# Editing a minibinder against a Rieske protein

The target was a Rieske (2Fe-2S) protein from a Calditrichota bacterium, or possibly one domain of it. The site spanned strands, loops and a short helical stretch, mixing hydrophobic side chains with charged ones.

Target sequence: MTRLYLCETADIKKKHSRVFELENGLNIVVFHTKKGFFALENRCPHAGAALNDGMIKKDVLMCIWHGWKFNLQTGACLNQPQNPVRTFPLFIENNALYIAI

The starting minibinder, 88 residues long: MEDDFPIRIDLSSKDAEEVKDLLFSISDIIDEFFKTEDKDIQREKREKFLKIAEKIKKAISKSKNPEFKKRINDFIDEQLEEIEKKLQ

Predicted structure:
């Protein structure tokens, strides 16, 4: 497991998100919620829409293109269980945010 | 490594929360509509869908971002079309 530095935790305000394009070609979104930070692939499995534009209520992320809903922690799709979105572990050390890839 | 292309809602924090709550509510109504084959329940859910859709359209009218408004209106229109197909 390799930890990649992303940013300082202060760089993503509460109720905001930030997109990162990794060297391996992955496009990820990190959401800063009341419960902490969550990293997901920034691509809705339904039609490929960017998830950084989605809406979050409690633990649920909704893609506003077709209304598919995903569990923010697990990536499980509530509408189509066979179509989860990929999630990534995050680590915080000394106010720096790292992603495990 | 920054996102340069987020959709902008262009609403106050209070108005954005209202739109979010309404979008989750209408999504729940749509889910309930398609989980049943009972025509009376389906018609009830369609009526609720229409009422919430009007609230959403009113709430987003304050936004000056035409792309945001179009996306939400397209979502509502597409879902209504599917609801009407199921009921015919």

All structures and outcomes here were computed, so each verdict describes a predicted interface that no experiment has checked. A script chose the edits and applied them to the incumbent, the best design so far. At the start, binder helix 2 lay across target M55, M62 and K69, while helix 4 met the target loop around I64 and H66. Edited positions always belong to the binder.

## F to V at position 75

Binder F75, in helix 4, rested against target H66 and G67. The edit was predicted to be harmful. No reliable binding pose emerged, perhaps because valine was too short to reach the loop.

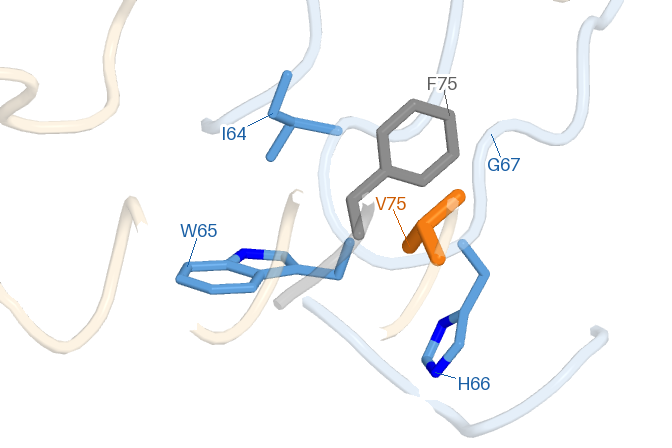
F to V at position 75 near target I64, W65, H66 and G67, with the old side chain gray, the new one orange and target residues blue. Dashes in these pictures mark polar contacts in a single prediction; the discussion ignores those that don't recur across predictions.

## E to R at position 17, F to Y at position 24

In helix 2, E17 grazed target K15, while F24 lay against target M55, I56, K57, V60 and M62. This design was inferior by the score and could not be placed with confidence. Tyrosine's hydroxyl may have suited that largely hydrophobic patch poorly, though either edit could have been responsible.

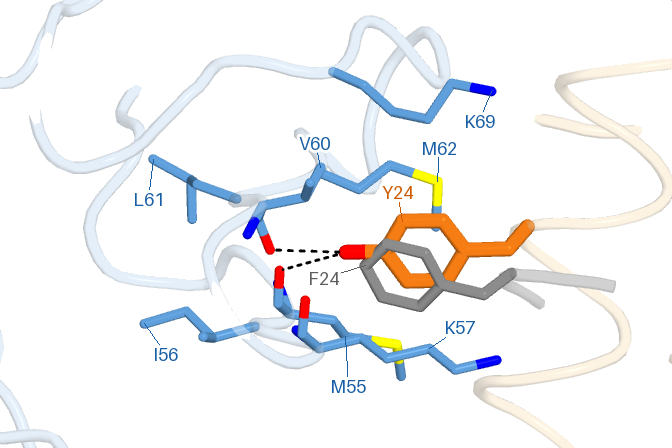
F to Y at position 24, among target M55, I56, K57, V60 and M62.

## E to L at position 78

E78, in helix 4, only brushed target W65 and H66. Leucine was predicted to be harmless, and the incumbent stayed. The pose shifted, L78 packed against target H66, and binder S27 gained a hydrogen bond to the backbone of target G67, all without a net benefit.

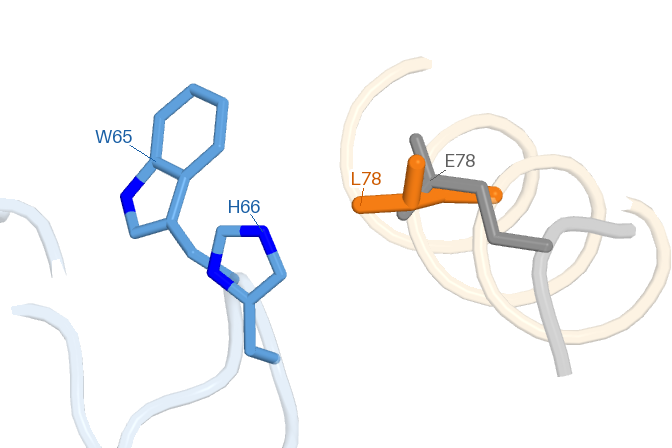
E to L at position 78, beside target W65 and H66.

## M to D at position 1, F to Y at position 24

Binder M1 had no lasting contact, whereas F24 covered the patch around target M55 and M62. The pair was predicted to be harmful, and again the pose was uncertain. Two setbacks sharing Y24 cast suspicion on the added hydroxyl, although neither isolated it.

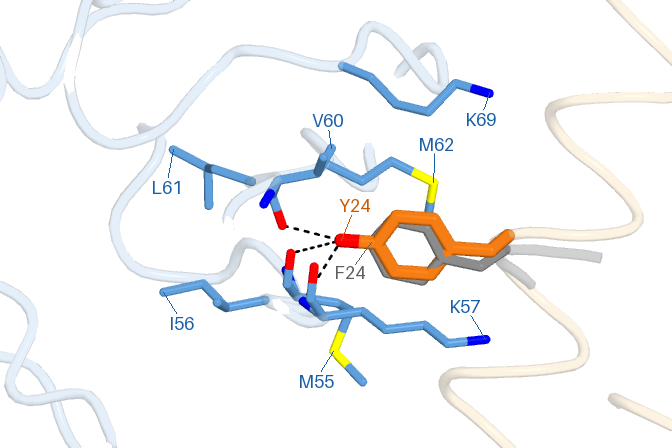
F to Y at position 24, facing target M55, V60, M62 and K69.

## R to E at position 71, F to P at position 75

Binder R71 formed a salt bridge with target D53 and touched I64 and W65, while binder F75 met target H66 and G67. By the score, the result was inferior, with no dependable pose. Glutamate could have repelled target D53, and proline could have disrupted helix 4.

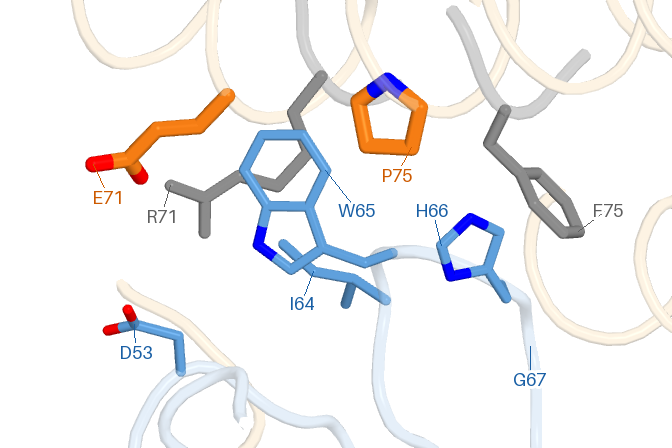
R to E at position 71 and F to P at position 75, near target D53, I64, W65 and H66.

## K to R at position 20, E to F at position 78

Binder K20 hydrogen-bonded to the backbone of target I56, and binder E78 skimmed target W65 and H66. This design was superior by the score and became the incumbent.

R20 now packed against target M55, and F78 against target H66. Binder S27 gained a bond to the backbone of target G67, while binder R71 lost its salt bridge. An aromatic ring plausibly suited the histidine, but the credit could not be divided.

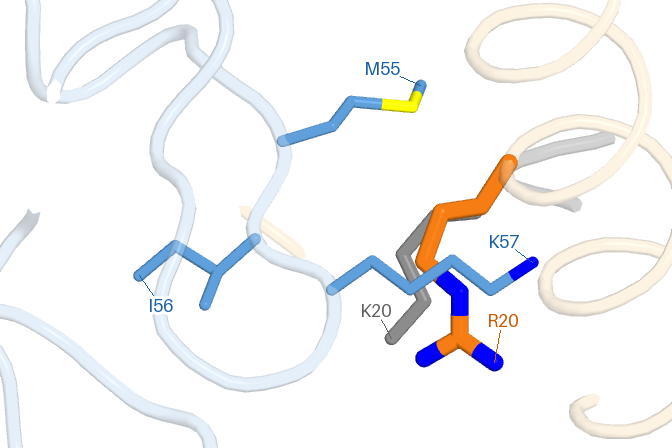
K to R at position 20, beside target M55, I56 and K57.

## D to E at position 4, R to K at position 8

In helix 1, D4 had no stable partner and R8 formed a salt bridge with target D53. The edits were predicted to be harmless but were not kept. E4 grazed target K15, K8 lost contact, and binder I7 replaced F68 against target M55. Gains and losses may have cancelled.

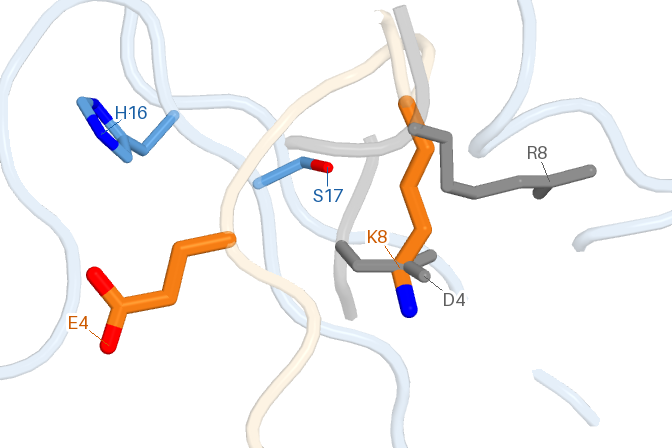
D to E at position 4 and R to K at position 8, with target H16 and S17 and the old binder overlaid on the new pose.

## D to E at position 4, F to L at position 75

Binder D4 still lacked a partner, and F75 still sat against target H66 and G67. Together these edits were predicted to be helpful, and both were carried forward.

E4 reached target H16, and L75 packed against target I64 and H66. Binder E2 and D3 gained hydrogen bonds to the backbone of target K13 and S17, though bonds elsewhere disappeared. Leucine is longer and more helix-friendly than valine or proline, which may explain the contrast with those designs, but E4 could also have contributed.

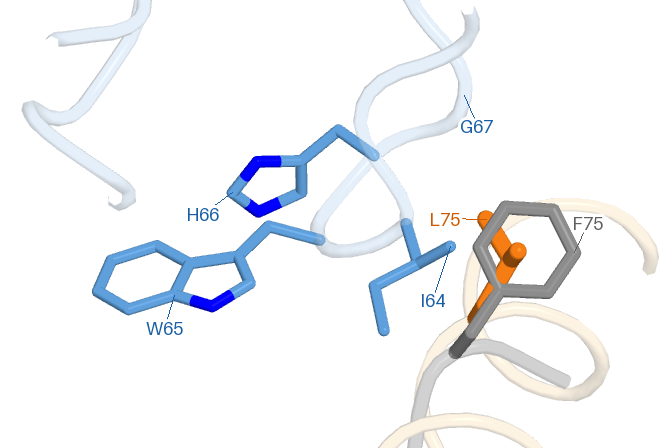
F to L at position 75, beside target I64, W65, H66 and G67.

## R to K at position 71

In the incumbent, R71 leaned on target I64 and W65. Lysine proved far inferior by the score. It kept target I64 and made a salt bridge with D53, but lost W65. Arginine's flat guanidinium group may have suited this surface better, although the contacts hardly explained so large a drop.

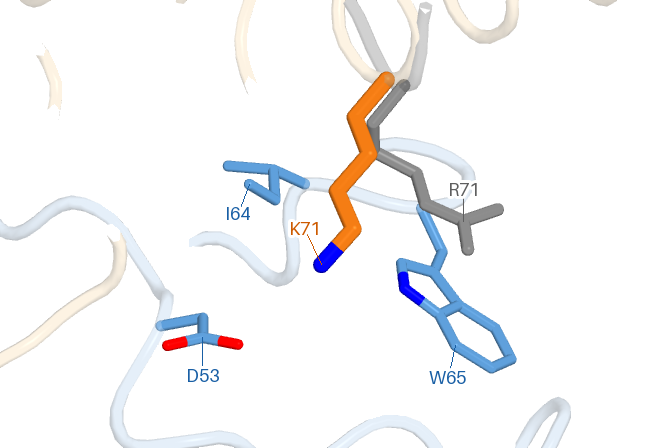
R to K at position 71, near target D53, I64 and W65.

## M to Q at position 1, F to D at position 68

Binder M1 lightly touched target S17, R18 and V19, and F68 in helix 4 packed against target M55. The combination was predicted to be very harmful. Q1 only brushed target R18, D68 had no steady contact, and binder D31 lost its salt bridge to target K69. Replacing a hydrophobic ring with a charge seemed the likelier cause.

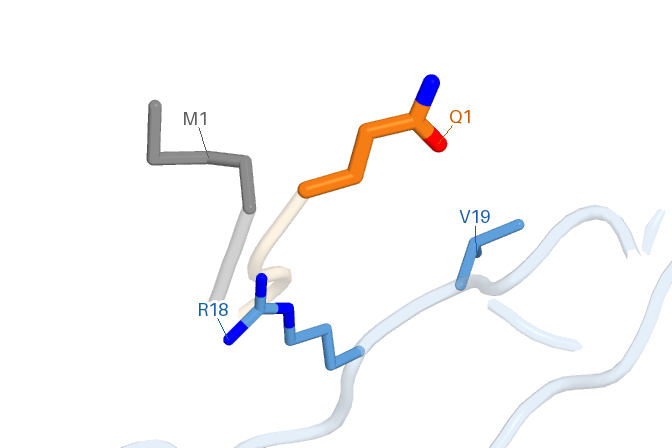
M to Q at position 1, beside target R18 and V19.

## S to V at position 27

S27, in helix 2, touched target K69 and hydrogen-bonded to it. Valine came out inferior by the score. It packed against target M62, G67 and K69, while binder L75 lost target I64. The extra packing apparently could not make up for serine's hydroxyl.

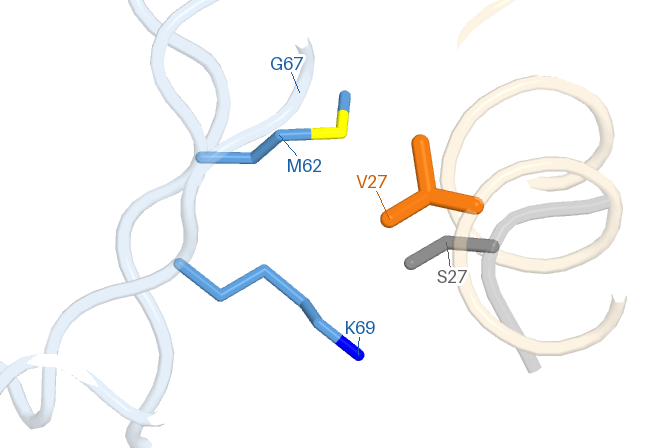
S to V at position 27, among target M62, G67 and K69.

## P to A at position 6, Q to N at position 79

P6 in helix 1 rested on target M55, while Q79 in helix 4 had no persistent contact. Superior by the score, this design took over as incumbent.

A6 made no steady contact, but binder N79 hydrogen-bonded to the backbone of target H66. The pose shifted, and backbone pairing between binder E4 and target K15 replaced that between binder D3 and target S17. Removing proline may have let the N-terminus settle differently, though neither edit was tested alone.

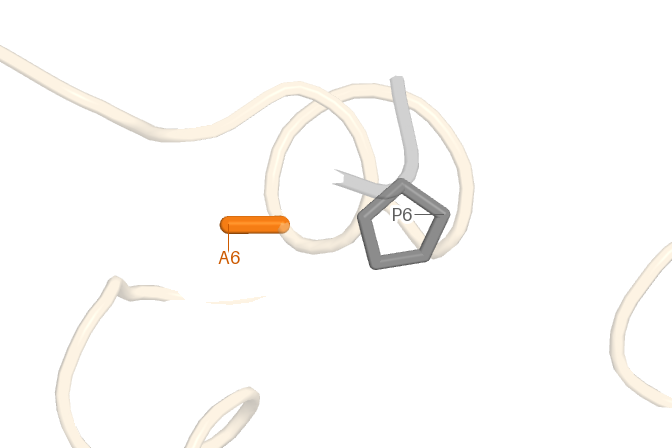
P to A at position 6, with the old binder overlaid on the new pose and no target residue near enough to draw.

## R to I at position 8, D to N at position 28

Both old residues made salt bridges, R8 with target D53 and D28 with target K69. Replacing them was predicted to be strongly harmful. I8 scarcely reached target D53, and N28 held target K69 by a hydrogen bond instead. Losing one or both charge pairs probably accounted for the decline.

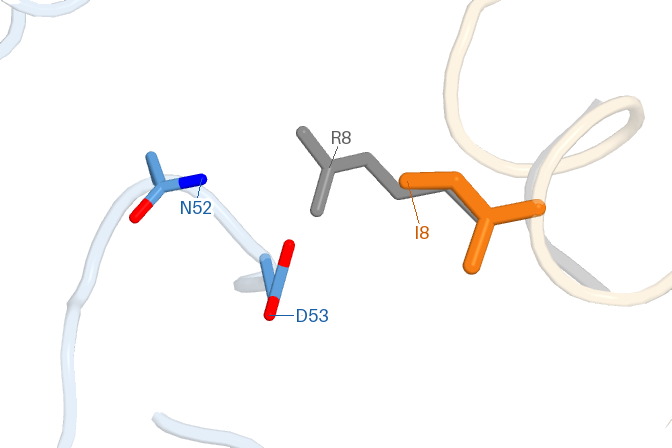
R to I at position 8, near target N52 and D53.

## L to A at position 23, F to Y at position 68

L23 in helix 2 contacted target M55 and M62, while binder F68 now only grazed target D53. The design was far inferior by the score. A23 reached only target M55, Y68 found no stable partner, and the pose shifted, shedding contacts with target K13 and K15. Alanine may have left a gap in the hydrophobic packing.

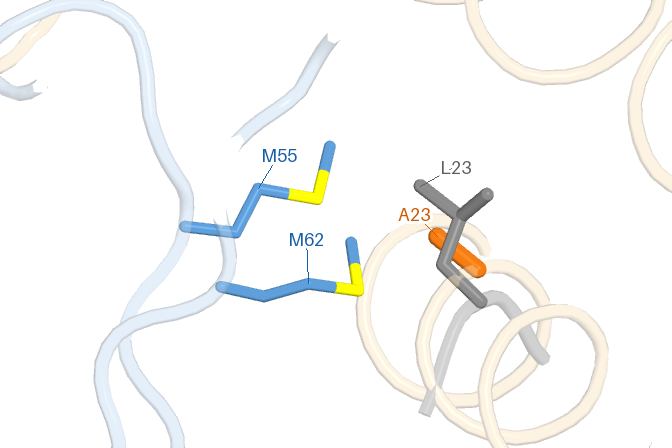
L to A at position 23, beside target M55 and M62.

## R to E at position 8, F to I at position 78

Binder R8 paired with target D53, and binder F78 lay against target H66. These edits were predicted to be very harmful, leaving no trustworthy pose. Charge repulsion at target D53 was a plausible cause, as was losing the ring beside the histidine.

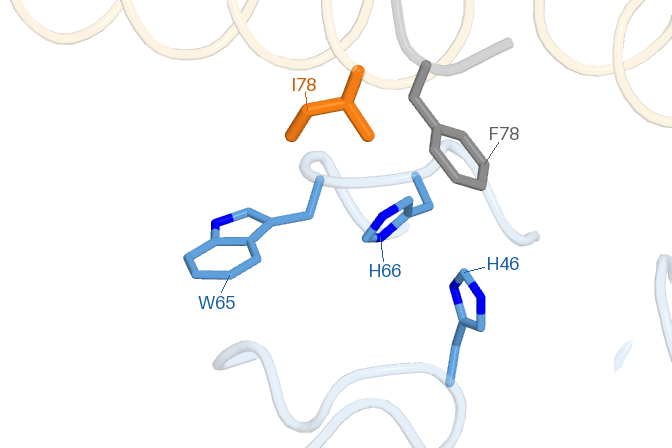
F to I at position 78, near target H46, W65 and H66.

## E to T at position 4, F to V at position 24

Binder E4 hydrogen-bonded to target K15 and S17 and touched H16, while binder F24 spanned the patch from target M55 to K69. By the score this design was far inferior, and its placement was unresolved. Valine probably covered too little of the patch, and threonine may have fallen short of target S17.

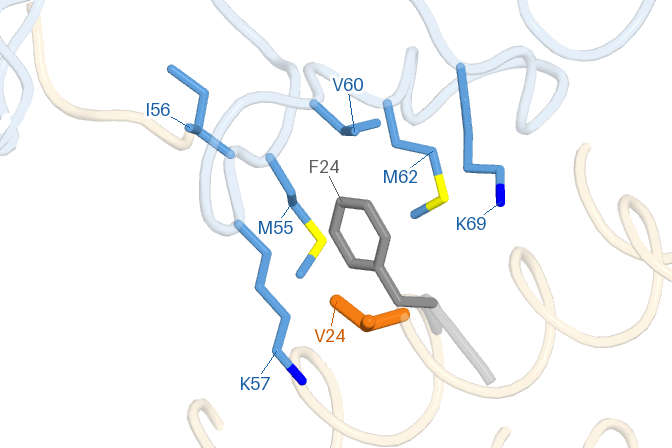
F to V at position 24, among target M55, I56, K57, V60, M62 and K69.

## F to Y at position 68

Binder F68 made only glancing contact with target D53. On its own, tyrosine was predicted to be helpful, and it was kept.

Y68 hydrogen-bonded to the backbone of target D53, presumably through its new hydroxyl, and packed against target I64. Binder F78 gained target H46, and binder R71 traded target W65 for I64. The result also implicated A23 in the earlier paired design, suggesting that tyrosine helped only when L23 supported the pose.

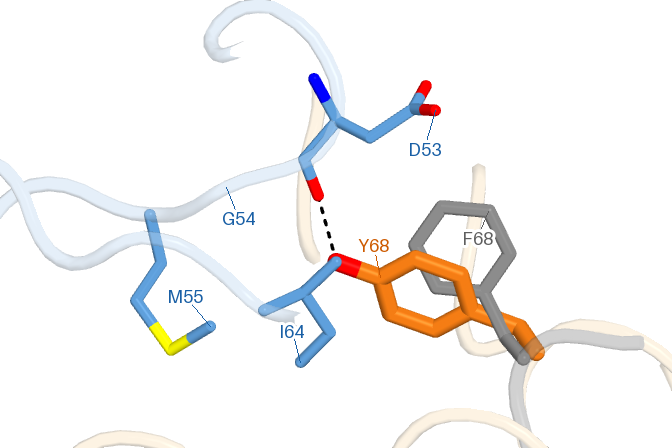
F to Y at position 68, beside target D53, G54, M55 and I64.

## What this target wants from a binder

That last design was the best overall, far superior to the start by the score, with a confidently predicted interface. It carried the new residues E4, A6, R20, Y68, L75, F78 and N79.

Final sequence: MEDEFAIRIDLSSKDAEEVRDLLFSISDIIDEFFKTEDKDIQREKREKFLKIAEKIKKAISKSKNPEYKKRINDLIDFNLEEIEKKLQ

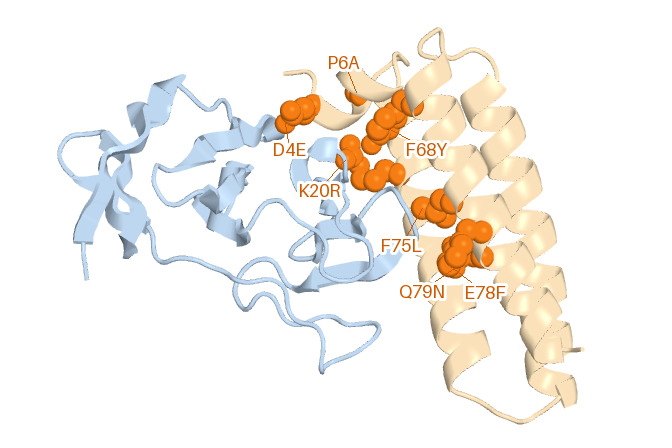
The final complex, with the target pale blue, the binder pale orange and side chains that differ from the start as orange spheres.

The predictions favored a hydrophobic center, with binder L23 and F24 over target M55 and M62. Around it they favored complementary charges: binder R8 and R71 at target D53, binder D21 at target K57, and binder D28 and D31 at target K69, joined by the small hydroxyl side chain of binder S27.

Along target I64 to G67, the preferred binder offered tyrosine at position 68, leucine at 75, an aromatic ring at 78 and a backbone-bonding asparagine at 79. Glutamate at position 4 tied the N-terminus to target K15 through S17. Of these choices, only tyrosine showed its benefit as a single edit.

The predictions argued against alanine at position 23, valine at 27 or 75, and lysine at 71. Less directly, paired edits warned against tyrosine or valine at 24, aspartate at 68, proline at 75, and removing or reversing the charges at 8, 28 and 71.